# A nanobody against the RelE toxin

RelE is the toxin of a bacterial addiction module, or toxin–antitoxin system. The site studied here centred on a helix carrying Leu15, Glu18 and Phe19 and the following loop, from Gly20 to His27. Beside them lay strand residues Thr49 to Glu51 and Phe55, and a turn containing Ser53.

Target sequence: MPKWEQAKVYNSFRLLAEFGTLLGMPHARHIQGKLWELRPGGVRLLYFTFENSQFVILHGFRKQTNQTPRLEIEIALRRVQELEET

Starting nanobody sequence: EVQLVESGGGLVQPGGSLRLSCAASGRTFSDYHFGWFRQAPGQEREFVALINSSGSLIDYSDSAKGRFTISRDNAKNTVYLQMNSLKPEDTGVYFCAAQHRSNLGQNYWGQGTQVTVSS

The two are predicted to dock like this:
């Protein structure tokens, strides 16, 4: 991952940590339930919101279209299920 | 809990200016992050500007950067959006949002104020 892309990812994490679910488009998009998508540059990061202002990055992929592919959503949801089982 | 009332919207010519106000009522205004969002018909609501509880972190959307300024006045319990160099693309309903710094999963929204940029 190039340094300019790493910097965009780090900035997006700072905004998420500070503003939580107030963070919206173009930085973040709601997908379903507690699942959200962070959008630094050409990278997409699916994250889950937990109670007490906690956020967990579940899955990352590169943008192919403006819509989030269902396969990527299913991967993220499976990882949430794994977290809840521990 | 906080209640939000926006004002200052209206009809303005391209290139013109408007200042939106968001009056907040409820407990401890200084503990809240605020944002301005807008929504045109048929589009998703999009972020315009964010300001954290201390005022030390401000962020703008690409479309707002350089033209819009978010500010807060803790003495008046009010958040502002100064909008300059308005374009027809800025047309939409503008919403104020609030979030307590200790509860980043709970957002409060105003009812919105209409901004129309048209000749």
């Amino acid at each position: 991952m190039p340094k300019w892309e790493q910097a965009k990812v780090y900035n997006s994490f700072r905004l998420l940590a500070e503003f939580g679910t107030l963070l919206g488009m173009p930085h973040a998009r709601h997908i379903q339930g507690k699942l959200w998508e962070l959008r630094p540059g050409g990278v997409r990061l699916l994250y889950f919101t937990f109670e007490n202002s906690q956020f967990v990055i579940l899955h990352g992929f590169r943008k192919q279209t403006n819509q989030t592919p269902r396969l990527e959503i299913e991967i993220a949801l499976r990882r949430v299920q794994e977290l809840e089982e521990t | 809990e906080v209640q939000l009332v926006e004002s200052g919207g209206g009809l303005v010519q391209p290139g013109g200016s408007l200042r939106l106000s968001c009056a907040a009522s409820g407990r401890t205004f200084s503990d809240y992050h605020f944002g301005w969002f807008r929504q045109a018909p048929g589009q998703e609501r999009e972020f315009v500007a964010l300001i954290n509880s201390s005022g030390s972190l401000i962020d703008y959307s690409d479309s707002a950067k350089g033209r819009f300024t978010i500010s807060r006045d803790n003495a008046k319990n009010t958040v502002y959006l100064q909008m300059n160099s308005l374009k027809p693309e800025d047309t939409g309903v503008y919403f104020c949002a609030a979030q307590h710094r200790s509860n980043l999963g709970q957002n409060y929204w105003g009812q919105g104020t209409q901004v129309t940029v048209s000749s």

Residues are numbered sequentially along each chain, not by an antibody convention. Every structure and effect described here was computed, and none rests on a binding measurement.

In the starting model, the nanobody's CDR1 and CDR2 faced the target's helix, while CDR3 lay along the loop and reached the turn. Framework residues Phe37 and Phe47 also met the loop. Each round mutated the running best, initially this design, and was compared with it.

## CDR2 and the base of CDR3

In round 1, Asn52Tyr + Asn107Thr was predicted to impair binding. The binder's Asn52 had hydrogen-bonded to target Glu18 and rested against Glu18 and Phe19. Its Asn107 had hydrogen-bonded to the backbone and side chain of target Thr21 and touched Leu22. The variant could not be docked reliably, and the loss could not be assigned to either mutation.

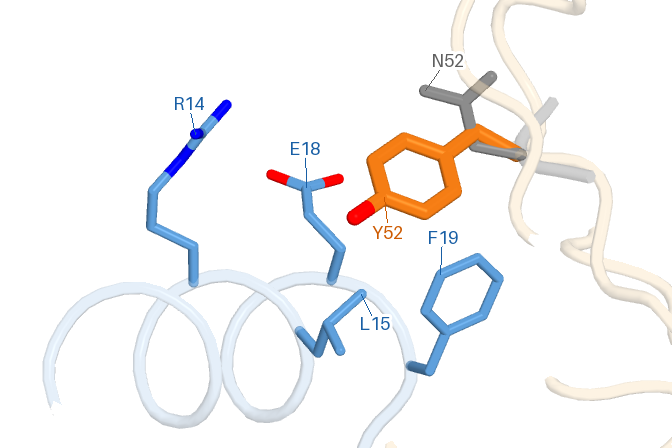
Asn52Tyr near target Leu15, Glu18 and Phe19, with the old side chain gray, the new one orange and target residues blue. Dashes in these pictures mark polar contacts in a single prediction; a bond that most other predictions lack is treated as absent in the text.

With Asn107Glu in round 2, the nanobody was predicted to bind about as tightly as the running best. Glutamate lacks the amide hydrogens that asparagine could offer target Thr21, but it can still accept hydrogen bonds. Its placement was uncertain, so any compensation remained conjecture, and Asn107 stayed.

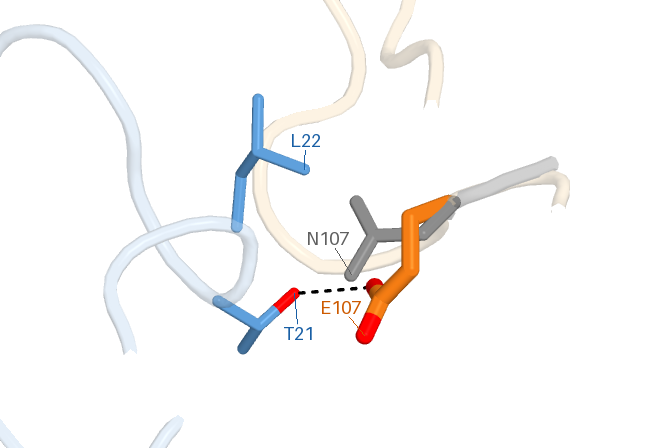
Asn107Glu beside target Thr21 and Leu22.

The predicted consequence of Asn52Ile + Asp59Trp, in round 3, was weakened binding. Isoleucine could not reproduce the hydrogen bond from binder position 52 to target Glu18. Tryptophan put a large ring where Asp59 had touched target Leu15 and hydrogen-bonded to His27. Either change might have been costly, and no dependable model of the complex emerged.

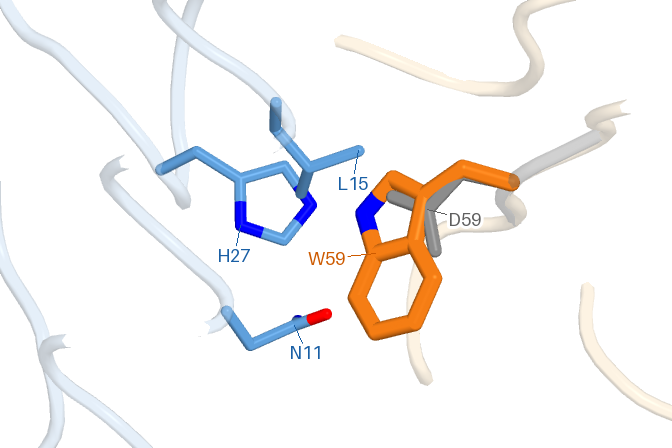
Asp59Trp, with the variant laid onto the earlier design's pose, near target Asn11, Leu15 and His27.

Asn52Asp, tried alone in round 4, moved predicted binding downward. Aspartate has nearly the shape of asparagine, but it replaces a hydrogen-bond donor with a negative charge. Repulsion from target Glu18 was a plausible cause, although the variant's position on the target was unresolved.

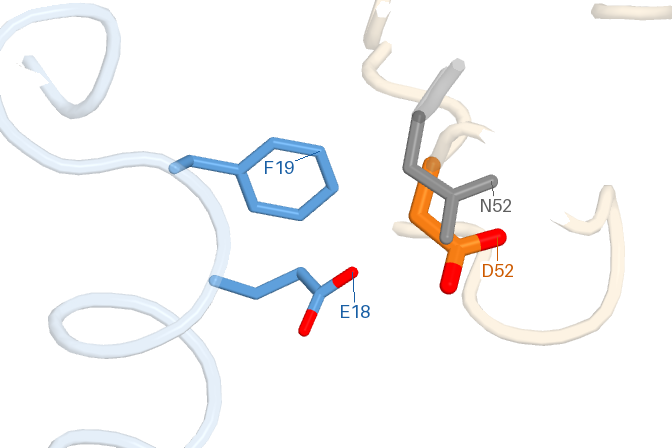
Asn52Asp beside target Glu18 and Phe19.

In round 5, the computed outcome of Ile51Val was essentially no change. The binder's Ile51 only grazed target Phe19, so removing one methyl group presumably cost little. The variant gave no trustworthy geometry to confirm this, and the starting design remained the running best.

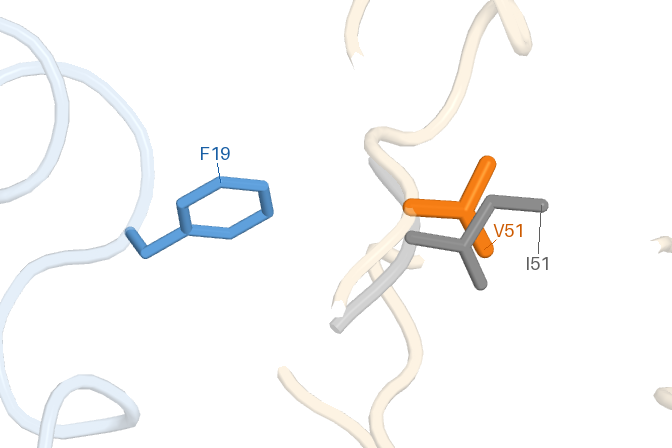
Ile51Val near target Phe19.

## The CDR3 tip and the margins of the helix

In round 6, Gly105Gln was predicted to improve binding. Glycine, having no side chain, had merely brushed target Thr21. Glutamine reached the neighbouring strand, where it lay against target Thr49 and hydrogen-bonded to the backbone of Phe50. Its length and terminal amide apparently let the binder use surface that had been out of reach, and the mutation entered the running best.

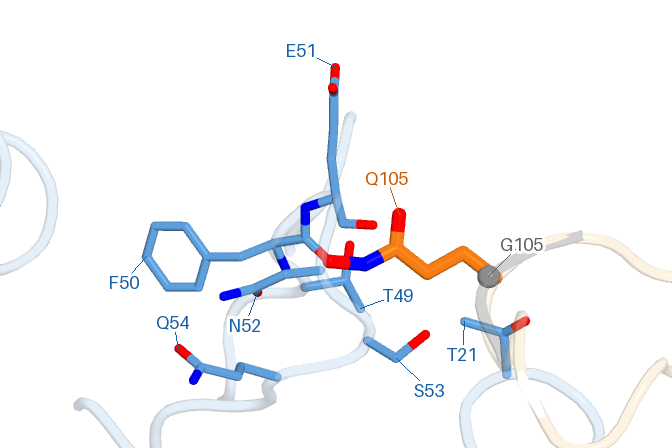
Gln105, from Gly105Gln, among target Thr21 and the stretch from Thr49 to Gln54.

With Ile51Met in round 7, the nanobody was predicted to bind more tightly. Methionine is flexible and unbranched, but it had no more contact with target Phe19 than isoleucine had. The interface therefore did not explain the gain, which may have arisen within the nanobody. Met51 was carried forward.

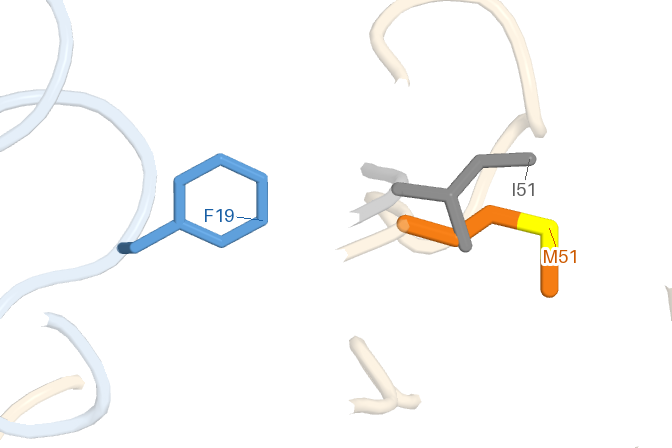
Ile51Met near target Phe19.

The expected consequence of Leu104Val, in round 8, was greatly weakened binding. The binder's Leu104 had nestled against target Ser53 and Phe55, while its backbone hydrogen-bonded to Thr21 and Ser53. Valine is shorter and branches closer to the main chain, so it may have spoiled both the fit and the backbone alignment. No reliable complex was obtained, and leucine stayed.

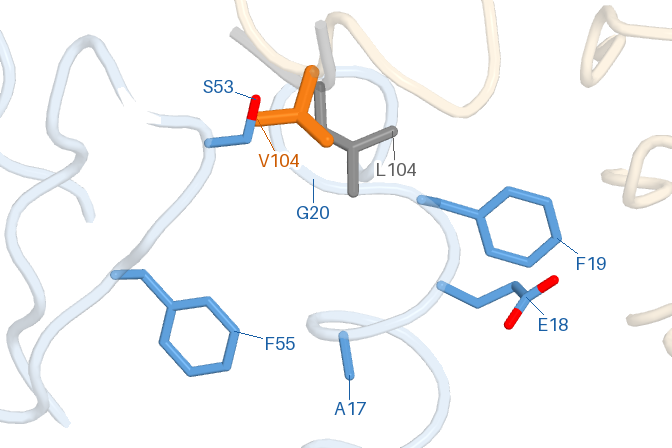
Leu104Val among target Ala17 to Gly20, Ser53 and Phe55.

His33Asn, in round 9, moved predicted binding in neither direction. Like the histidine, asparagine at this CDR1 position hydrogen-bonded to the backbone of target Glu18 and touched Phe19. Binder Leu104 also gained contact with Phe19. A small amide seemed able to do the ring's work, but the mutation was not adopted in this round.

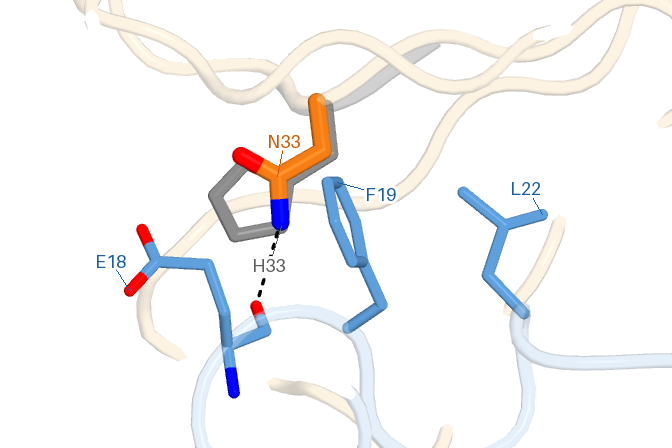
His33Asn near target Glu18, Phe19 and Leu22.

In round 10, the computed outcome of Asp59Glu + Gln99Arg was a large loss. Binder Asp59 had hydrogen-bonded to target His27, and Gln99 had hydrogen-bonded to the backbone of target Phe19 while lying against Leu22. Both replacements were longer, and arginine brought a charge toward nonpolar surface. Crowding was conceivable, but the variant docked too uncertainly to show it, and neither mutation was tried alone.

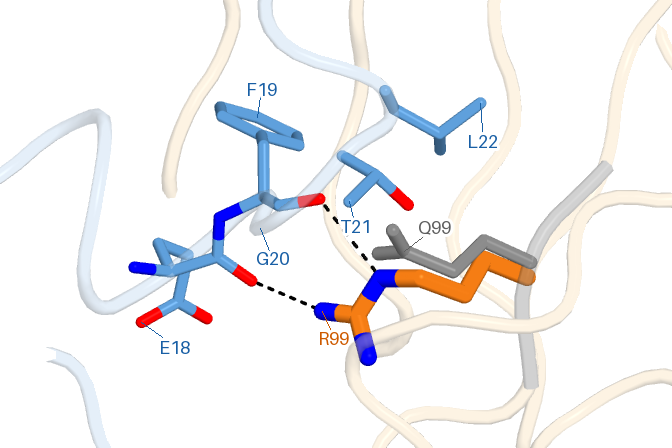
Gln99Arg beside the target segment from Glu18 to Leu22.

In round 11, Leu104Phe was predicted to impair binding severely. Phenylalanine preserved the hydrophobic character of this binder position but put a broad, rigid ring where leucine had met target Ser53 and Phe55. Its placement could not be established. With the smaller valine also disfavored, the site appeared to select for shape as well as hydrophobicity.

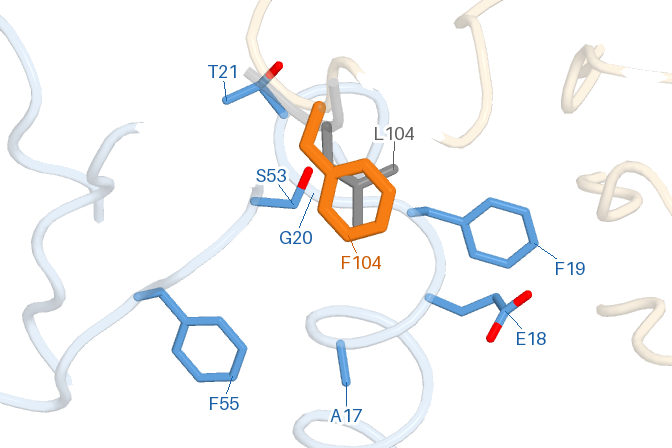
Leu104Phe among target Ala17 to Thr21, Ser53 and Phe55.

## Around target Glu18 and Phe19

With Asn52Arg + Asn103Glu in round 12, the nanobody was predicted to bind much as the running best did. Binder Arg52 lay against target Glu18 and Phe19, but it hydrogen-bonded to the backbone of Glu18 without forming a salt bridge. Binder position 103 remained at the fringe of target Ser53.

Elsewhere, binder Gln99 and Asn107 added contacts with target Thr21, while His33 left the helix and Asp59 lost its bond to target His27. These shifts may have cancelled out, and neither mutation was kept.

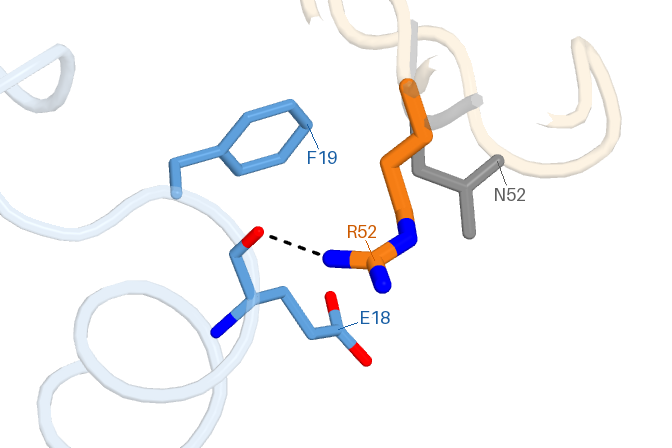
Asn52Arg beside target Glu18 and Phe19.

The predicted consequence of His33Asn + Asp59Ile, in round 13, was strengthened binding. Binder Asn33 preserved the histidine's contacts, while Ile59 gave up the hydrogen bond to target His27 and settled against Leu15 and Phe19. Binder Leu50 and Trp109 gained contact with target Leu23 and Leu22, respectively, although Phe47 lost its backbone bond to target Met25.

Because His33Asn alone had been neutral on the same background, the gain most likely came from placing isoleucine on the helix's nonpolar face. Both mutations joined the running best.

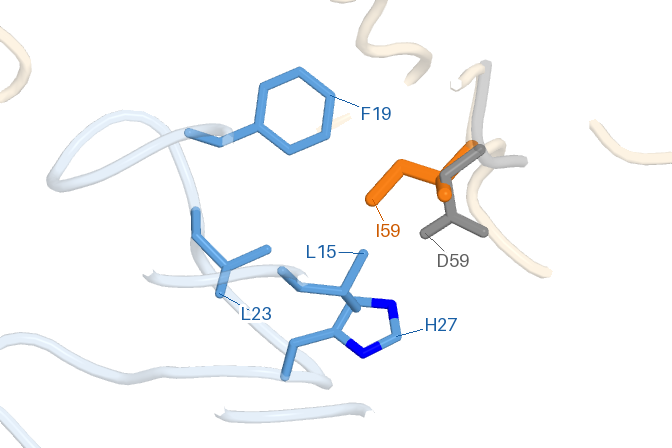
Asp59Ile near target Leu15, Phe19, Leu23 and His27.

Ile59Gln + Leu104His, in round 14, sent predicted binding sharply downward. Binder Gln59 still touched target Leu15 but no longer Phe19. Binder His104 retained the backbone bonds to target Thr21 and added hydrogen bonds to the backbone of Glu18 and Gly20, yet lost the contact with Phe55 and the bond to Ser53.

Binder Phe47 recovered its bond to target Met25, and Trp109 left Leu22. The new polar contacts apparently did not repay the lost hydrophobic packing, though each mutation's share was unknown. Both were discarded.

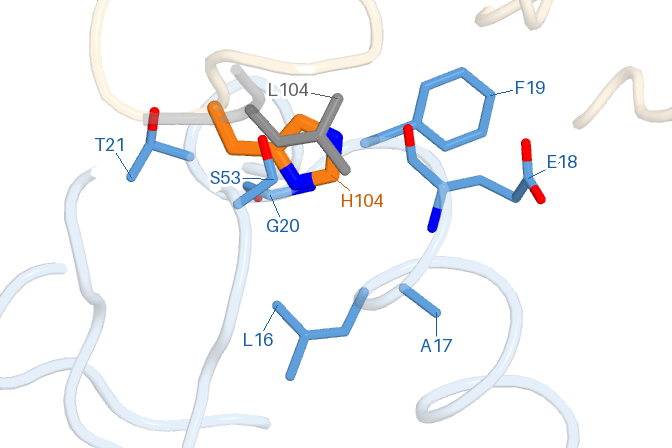
Leu104His beside the target segment from Leu16 to Thr21, and Ser53.

In round 15, the computed outcome of Asn52Lys + Gln99Asn was a large improvement. Binder Lys52 formed a salt bridge with target Glu18, hydrogen-bonded to its backbone and lay against Glu18 and Phe19. The shorter Asn99 kept glutamine's bond to the backbone of target Phe19 and its contact with Leu22.

The binder's framework also engaged further: Glu44 formed a salt bridge with target Arg29, Glu46 touched Met25, and Phe47 regained its backbone bond to Met25. Binder Asn33 left the helix, and Leu104 lost touch with target Gly20. Charge pairing at Glu18 was an appealing explanation, but the mutations were not separated, and both were carried forward.

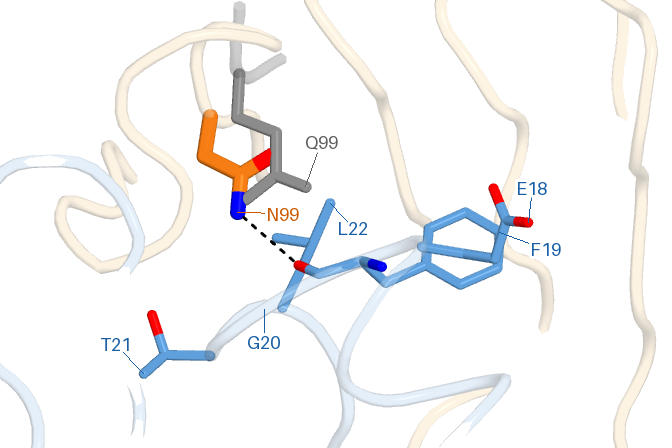
Gln99Asn beside the target segment from Glu18 to Leu22.

## CDR2 and the contact with the Ser53 turn

In round 16, Lys52Leu + Ser102Asp was expected to impair binding greatly. Leucine could provide neither the salt bridge nor the side-chain hydrogen bond that binder Lys52 had made with target Glu18. Aspartate added a charge at binder position 102, whose backbone had hydrogen-bonded to target Ser53. Without a reliable docked structure, the two effects could not be disentangled, and neither change was kept.

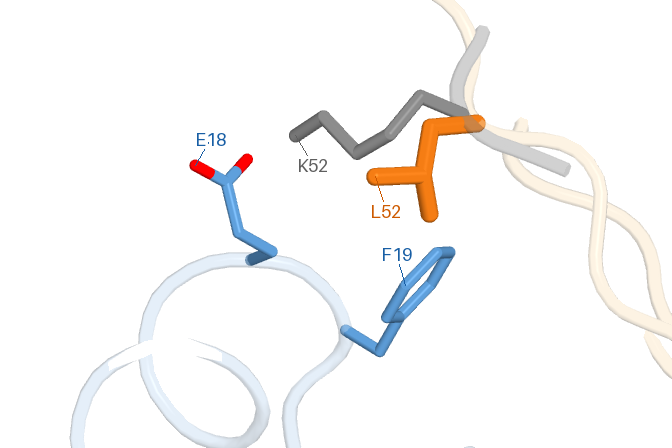
Lys52Leu, with the variant laid onto the earlier design's pose, beside target Glu18 and Phe19.

With Met51Asp in round 17, the nanobody was predicted to bind more loosely. Both residues only skimmed target Phe19, and binder Asn33 even regained contact with it, so the contacts did not account for the loss. Position 51 usually points into a nanobody's fold, where a charge might have unsettled CDR2. Methionine was retained.

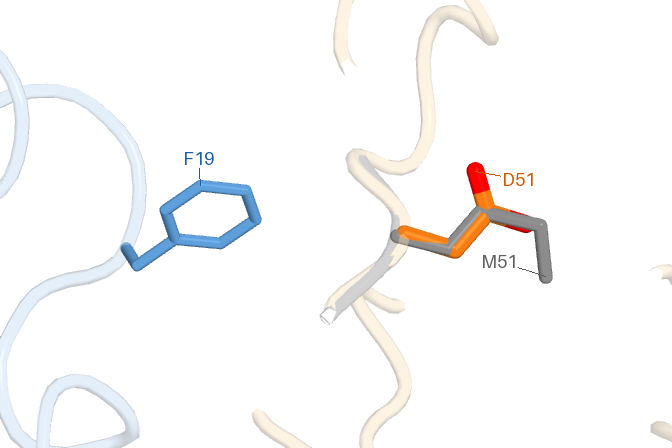
Met51Asp near target Phe19.

## The assembled interface

The overall best design came from round 15 and carried His33Asn + Ile51Met + Asn52Lys + Asp59Ile + Gln99Asn + Gly105Gln. It was predicted to bind far better than the starting nanobody, and its interface was modelled with confidence.

Final sequence: EVQLVESGGGLVQPGGSLRLSCAASGRTFSDYNFGWFRQAPGQEREFVALMKSSGSLIIYSDSAKGRFTISRDNAKNTVYLQMNSLKPEDTGVYFCAANHRSNLQQNYWGQGTQVTVSS

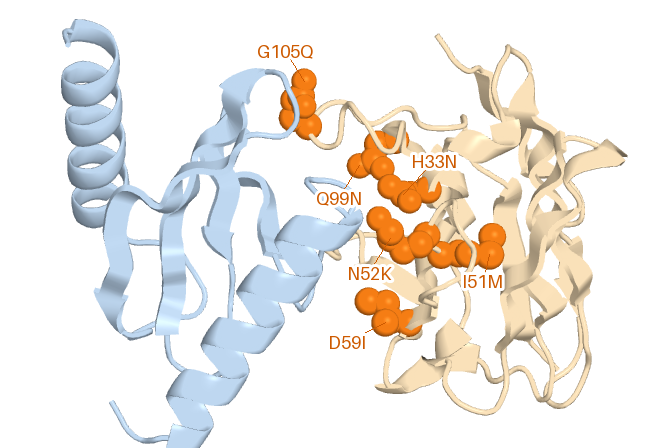
The whole final complex, with the target pale blue, the binder pale orange and side chains that differ from the start shown as orange spheres.

## What RelE asked of a binder

The predictions favored nonpolar cover for the target's Leu15, Phe19, Leu22 and Leu23, supplied by binder Phe37, Leu50, Leu57 and Ile59. Beside target Glu18, they favored a hydrogen-bond donor at binder position 52. Lysine served in the best design, although arginine in another pair brought no net gain. Framework Glu44 paired with target Arg29, and Phe47 lay along the loop, but neither was varied.

In CDR3, the models favored leucine at 104, fitted against target Phe19, Ser53 and Phe55, with its backbone bonded to Thr21. They also favored glutamine at 105, which in the final complex reached target Thr49 to Glu51, Ser53 and Phe55. Small amides at binder positions 99 and 107 bonded to the target's backbone, though 107 appeared to tolerate glutamate. Methionine was preferred at binder position 51 despite its minimal contact.

The clearest changes to avoid, by these predictions, were aspartate at binder position 51 or 52 and a smaller or aromatic residue at 104. Hydrophobic residues at 52, tryptophan, glutamate or glutamine at 59, arginine at 99 and aspartate at 102 appeared only in disfavored pairs, so the case against each was less certain.